The starting design was a 65-residue minibinder that laid its second and third helices, and the loop between them, against a helical face of a HEAT repeat protein from Cyanophyceae.

Target sequence: MNEIEIRGHLQSDDPQRRMRGLTALRDYEPEVAVPLLTNLVGDPEVLVRSFVAMGLGRKRSQSGFEALVTMLGDGDANIRAEAASSLALYGEASVPYLRRLFREDVGWLSRHGIIASLMEMSYPDVLLELCKQGLSDRNLLVRETALDGLGSLANTIESDRALELLLPQVDSPQWQLRSRVAHALRHFSDERAEAALEQLRHDRDHRVVATLLDAAF

Starting design: SKKEKIIELIKKLAKEFSEMPGALAKYRAAKLLVLLEEVKKMGDNPPFSEEIIKDFYDFYKDRLK

Folding the sequences together gives this model.
Amino acid sequence: MNEIEIRGHLQSDDPQRRMRGLTALRDYEPEVAVPLLTNLVGDPEVLVRSFVAMGLGRKRSQSGFEALVTMLGDGDANIRAEAASSLALYGEASVPYLRRLFREDVGWLSRHGIIASLMEMSYPDVLLELCKQGLSDRNLLVRETALDGLGSLANTIESDRALELLLPQVDSPQWQLRSRVAHALRHFSDERAEAALEQLRHDRDHRVVATLLDAAF
Amino acid sequence: SKKEKIIELIKKLAKEFSEMPGALAKYRAAKLLVLLEEVKKMGDNPPFSEEIIKDFYDFYKDRLK
């Protein structure tokens, strides 16, 4: 699909044609793709805006970065989360915006995605900070992801601090969190982690015992 | 129906991501389940096809590599 055809698709009243045009931009350089993506940041269809956010993450540019920052304020939780994930691909420049969104977003989905993105980045101090906040999140998936994030810090300069945050969670009343703690503790070479794992192997809930043993393999 | 096919596809994709290793795969599964709830609120003739949802899924899988 050439550029003239793409512009025709992007101007269509049919959102399927608009999404086909956005998909075709995958093969174009940022100089061509980013202006066309940016024109659709306000599109009425959630999936169209999702494709825009994904494309701006793939087609890195300064104007794409600014467009993604604007999309962090989208009314739809799916779009805020997609914009955050795409912004994370810009590296260090994204960190202040990810920290702000994590603190301020009423929706849980972006907080889940921000931790997951930071686990693939090289900012252990930021990941530790946000995982610490995530441990008290209202949403169970965010709390579980925070435990995963702490586990991923085992081979970093934040290893000791991460372990100190994990250990109290061994006594969580929720079996789902105790199962995630067990998973995270396996990354640590520390006698405290070893002792906590031994306690969890005899957990009162068979799902913690079984899932821990199965999850290793 | 078109809506039912799209719902089934999103469920399948979310399950596939949830079974992949890594925090980003788990997050993408959760995001697909949120999208599923939005699709359920739509009328019986959503403005999207299965092909568009499959293109969305394939884009995400490529980025996991």

On the binder's second helix, Tyr27 sat among the target's Ala81, Leu109, His112 and Gly113, while Ala30 and Val34 met the target's Trp108. On the third helix, aromatic Phe56, Phe59 and Tyr60 gathered around the target's Met54. All structures and effects described here were computed by a model that predicts and rates interfaces, and none was measured.

## Variant 1: position 60

Phenylalanine in place of the binder's Tyr60 left predicted affinity about the same. Without its hydroxyl, the ring lost contact with the target's Glu82 but stayed against Met54, suggesting that the hydroxyl added little. Tyrosine was retained.

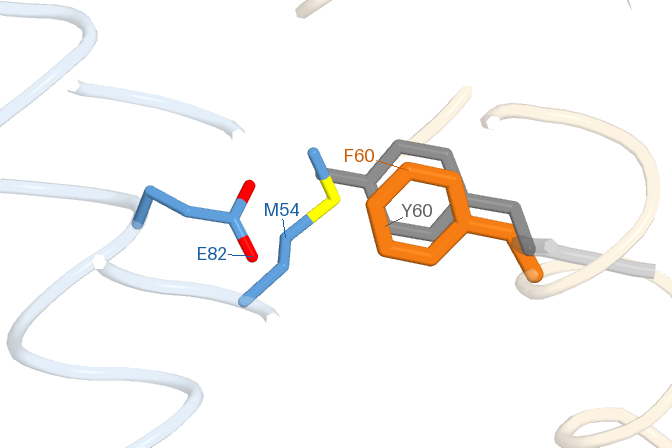
Phenylalanine (orange) in place of Tyr60 (gray), with the target's Met54 and Glu82 (blue). Only one of the repeated predictions is pictured each time, with dashes for its possible hydrogen bonds; only those that persist from model to model count as bonds in the text.

## Variant 2: position 31

Glutamine in place of Lys31, on the second helix, made a far better predicted binder and became the best design so far. Lysine had formed a salt bridge with the target's Glu82 and touched Asn78 and Leu109; glutamine kept only the Leu109 contact. Those losses do not explain the gain, though a neutral amide may be easier to bury here than a charge.

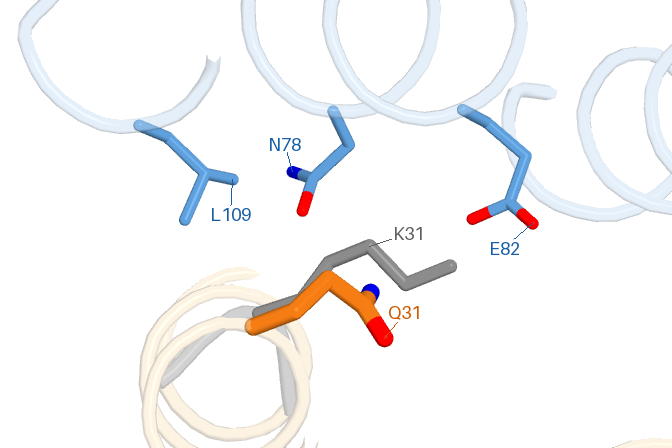
Glutamine in place of Lys31, with the target's Asn78, Glu82 and Leu109.

## Variant 3: position 27

With phenylalanine in place of Tyr27, the binder was predicted to bind more tightly, and the substitution was carried forward. The ring still lay against the target's Leu109, His112 and Gly113 and added Ala81, so this patch may prefer a fully nonpolar ring. Nearby, the binder's Gln31 gained a hydrogen bond to the target's Glu82.

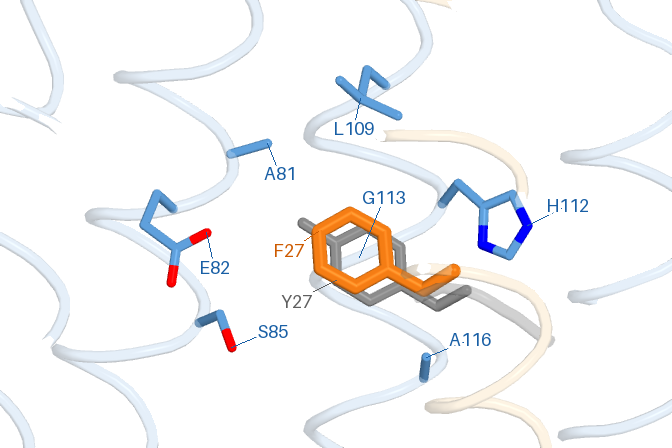
Phenylalanine in place of Tyr27, with target residues including Ala81, Leu109, His112 and Gly113.

## Variant 4: positions 23 and 27

Tyrosine in place of Ala23, together with threonine in place of Phe27, sharply decreased predicted affinity, and neither was kept. Tyrosine preserved alanine's contacts with the target's Ala116 and Met119 and reached Asp148, while threonine lost the target's Ala81 and Leu109. Removing the ring plausibly left a gap, but the added bulk at position 23 could also be responsible.

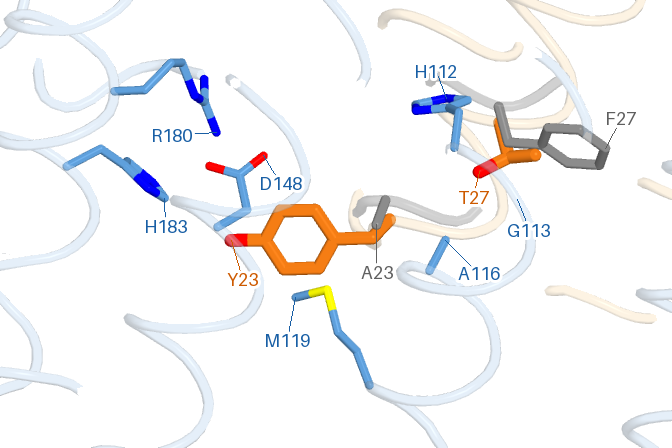
Tyrosine in place of Ala23 and threonine in place of Phe27, with target residues including His112, Gly113, Ala116, Met119 and Asp148.

## Variant 5: position 26

Glutamine in place of Lys26 made no appreciable difference to predicted binding, so lysine stayed. Both side chains only grazed the target's His112, as befits a second-helix position at the edge of the interface.

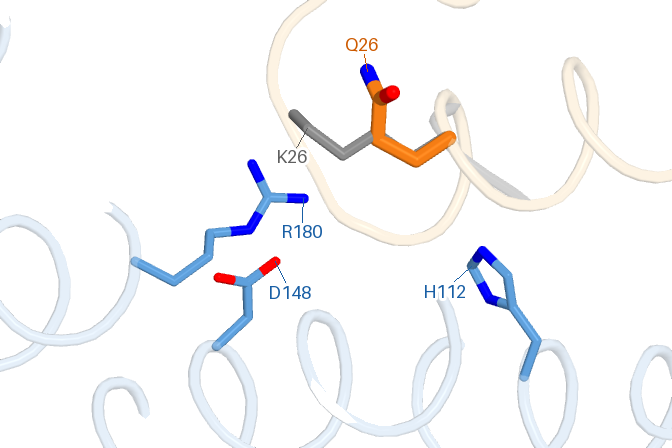
Glutamine in place of Lys26, with the target's His112, Asp148 and Arg180.

## Variant 6: position 59

A variant with arginine in place of Phe59 was predicted to bind about as tightly as the best design so far, and was set aside. Arginine maintained contact with the target's Arg26 and Met54, lost Arg58, and brought its positive charge near that of Arg26. Its long hydrocarbon stem may have stood in for the ring.

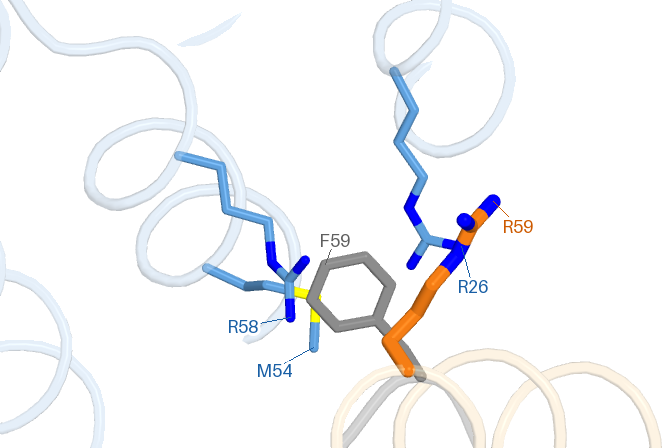
Arginine in place of Phe59, with the target's Arg26, Met54 and Arg58.

## Variant 7: positions 38 and 56

Lysine in place of Glu38 and leucine in place of Phe56 together increased predicted affinity, and both entered the best design so far. On the second helix, glutamate had held a negative charge near the target's Asp76, whereas lysine formed a salt bridge with it. On the third, leucine stayed against the target's Phe51 and Met54 but gave up Ser50 and Glu82. The binder's Gln31 also gained hydrogen bonds to the target's Asn78. Turning repulsion into attraction is an appealing explanation, but neither substitution was tested alone.

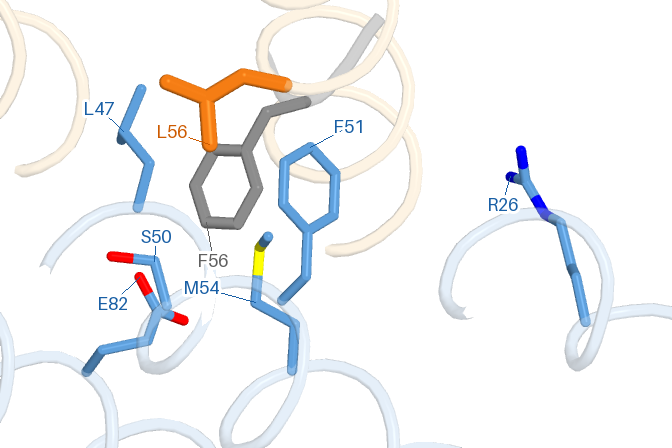
Leucine in place of Phe56, with target residues including Ser50, Phe51, Met54 and Glu82.

## Variant 8: positions 47 and 52

Histidine in place of Pro47 and tyrosine in place of Ile52 gave a poorer predicted binder, and the pair was dropped. In the loop, where proline had made only glancing contact, histidine hydrogen-bonded to the target's Glu45. On the third helix, tyrosine reached the target's Pro15, Leu47 and the backbone of Gln16, but lost Arg20 and Phe51. The binder's Ser49 also lost its backbone hydrogen bond to Gln16. A looser loop or an oversized ring could have unsettled this corner.

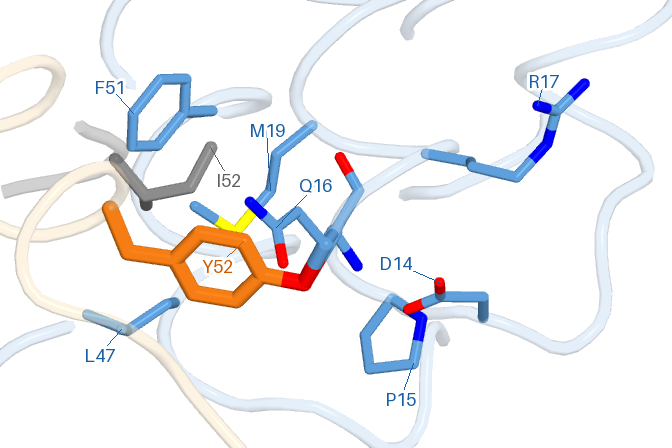
Tyrosine in place of Ile52, with target residues including Pro15, Gln16, Met19, Leu47 and Phe51.

## Variant 9: position 65

With glutamate in place of Lys65, predicted affinity held steady, and lysine remained. At the binder's C-terminus, lysine had merely brushed the target's Glu120, and glutamate found no lasting partner. The charge was probably too peripheral to matter.

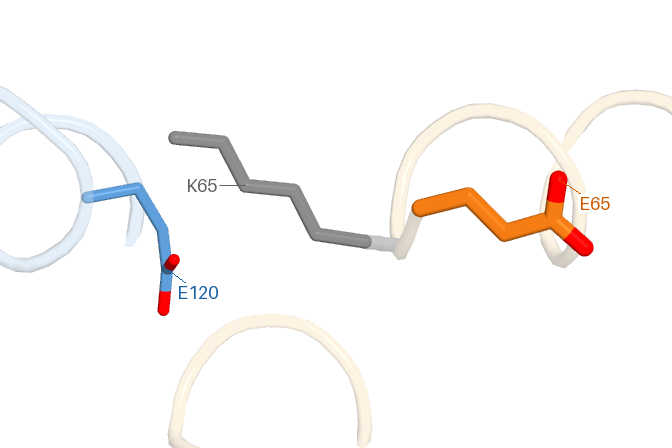
Glutamate in place of Lys65, with the target's Glu120.

## Variant 10: position 63

Tyrosine in place of Arg63, late in the third helix, produced a comparable predicted binder and was not adopted. Both residues rested against the target's Leu89. Tyrosine gave up a hydrogen bond to the backbone of the target's Ser85 and gained contact with Arg58, perhaps an even trade.

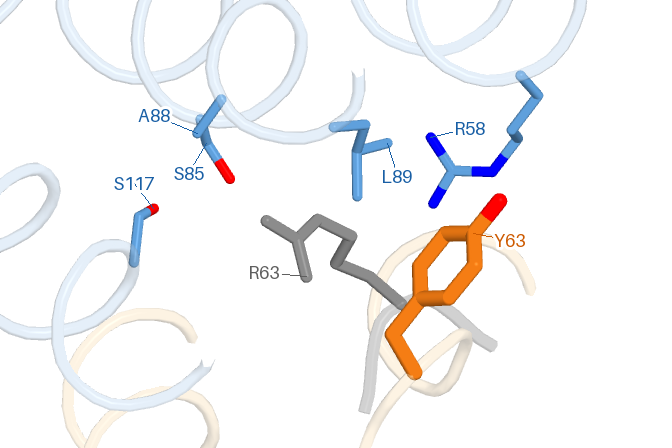
Tyrosine in place of Arg63, with target residues including Arg58, Ser85 and Leu89.

## Variant 11: positions 58 and 60

Glutamate in place of Asp58 and methionine in place of Tyr60 left predicted binding essentially unchanged, and neither was carried forward. Aspartate's faint contact with the target's Arg26 disappeared, and methionine only skimmed the target's Met54, where tyrosine had rested. Like the earlier phenylalanine variant, this suggests some latitude at position 60.

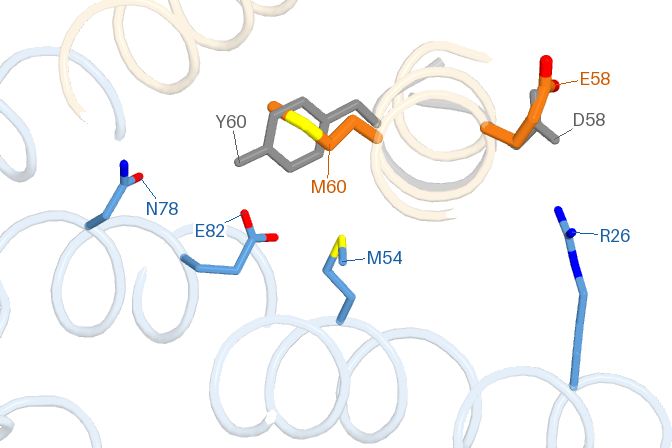
Glutamate in place of Asp58 and methionine in place of Tyr60, with the target's Arg26, Met54, Asn78 and Glu82.

## Variant 12: positions 31 and 47

With tyrosine in place of Gln31 and leucine in place of Pro47, the design was predicted to bind more weakly, so both were discarded. Tyrosine hydrogen-bonded to the target's Ser50 and Glu82 but lacked glutamine's side-chain bond to Asn78, while leucine settled against the target's Glu45. Both variants that replaced Pro47 fared worse, hinting that its rigidity helps the loop, although each carried another substitution.

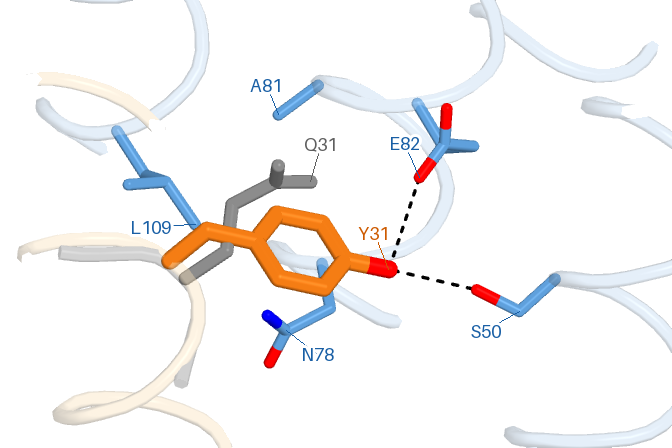
Tyrosine in place of Gln31, with target residues including Ser50, Asn78, Glu82 and Leu109.

## Variant 13: positions 28 and 62

Tyrosine in place of Arg28 and glutamate in place of Asp62 had little net effect on predicted affinity and were not kept. Arginine's salt bridge to the target's Glu82 gave way to a light touch on Ser85, while glutamate preserved aspartate's bridges to the target's Arg26 and Arg58. The Glu82 bridge seemed dispensable, at least in this pairing.

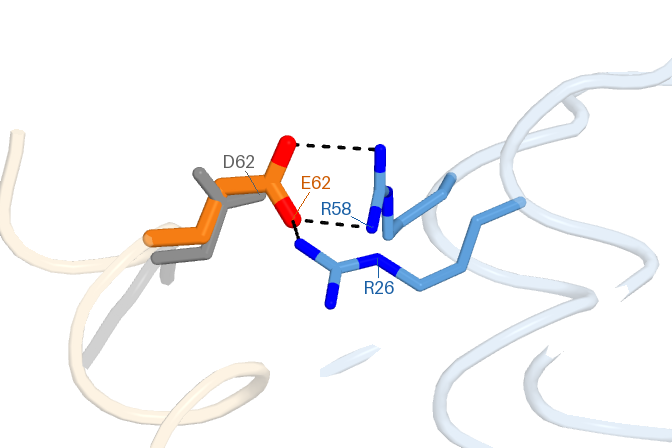
Glutamate in place of Asp62, with the target's Arg26 and Arg58.

## Variant 14: position 30

Leucine in place of Ala30 was predicted to bind about equally well, so alanine stayed. The larger side chain kept the target's Trp108 and reached His112 and Leu141. However, the binder's Phe27 lost contact with His112, as did its Val34 with Trp108, so leucine may simply have taken over its neighbors' work.

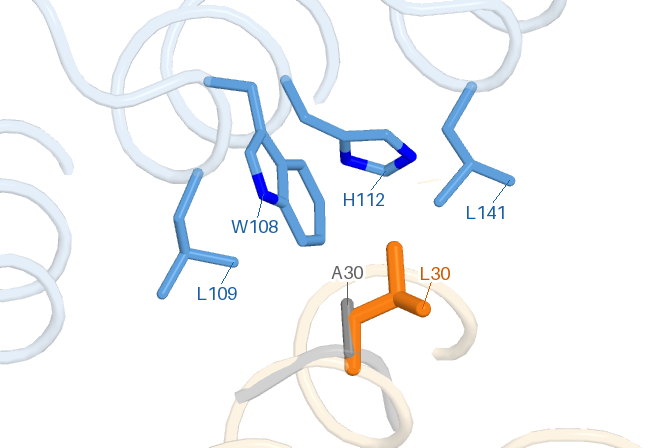
Leucine in place of Ala30, with the target's Trp108, Leu109, His112 and Leu141.

## Variant 15: positions 38 and 55

Tyrosine in place of Lys38 and serine in place of Asp55 roughly matched the best design so far in predicted affinity, without displacing it. Tyrosine exchanged the salt bridge to the target's Asp76 for a hydrogen bond to Glu45 and contact with Val46. Serine, on the third helix, kept the target's Phe51 but lost Thr23 and the bridge to Arg20. Avoiding a negative charge at position 38 may therefore matter more than supplying a positive one.

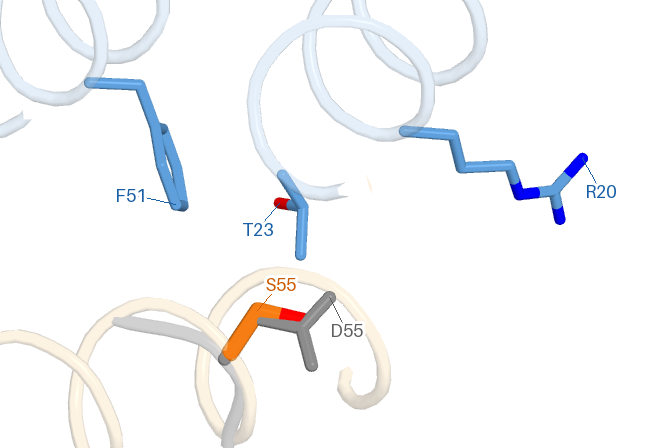
Serine in place of Asp55, with the target's Arg20, Thr23 and Phe51.

## What this target wants

The best design overall carried glutamine in place of Lys31, phenylalanine in place of Tyr27, lysine in place of Glu38 and leucine in place of Phe56. It was a far better predicted binder than the start, with a confidently modelled interface.

Final design: SKKEKIIELIKKLAKEFSEMPGALAKFRAAQLLVLLEKVKKMGDNPPFSEEIIKDLYDFYKDRLK

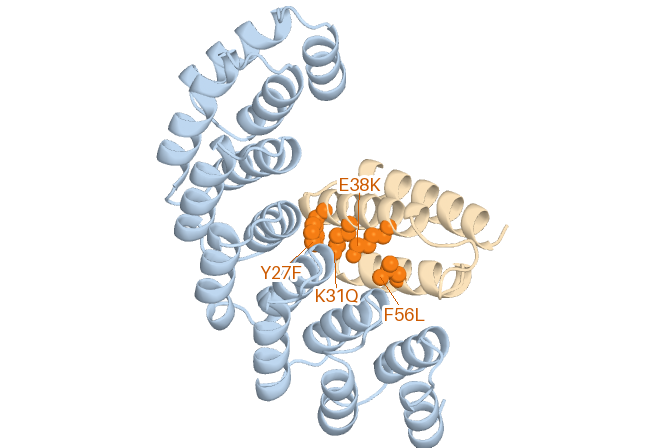
The final complex, with the target pale blue, the binder pale orange and side chains that differ from the start as orange spheres.

The clearest preferences lie on the binder's second helix. The predictions favor a nonpolar ring at position 27, against the target's Ala81, Leu109, His112 and Gly113, and neutral glutamine over lysine at 31, beside the target's Asn78 and Glu82. Less certainly, they favor a non-acidic residue at 38, near the target's Asp76. Nonpolar side chains at binder positions 23, 24, 30, 34 and 35 complete this face.

On the third helix, the favored design covers the target's Phe51 and Met54 with hydrophobic Ile52, Leu56 and Phe59, though arginine was tolerated at 59. Its acidic Glu51, Asp55 and Asp62 pair with target arginines, but their individual worth was not isolated.

The predictions argue against combining a bulky residue at binder position 23 with a small polar one at 27, and against replacing Pro47 while putting tyrosine at 31 or 52. The substitutions tried at binder positions 26, 28, 58, 60, 63 and 65 changed little, so these appear to offer the most freedom.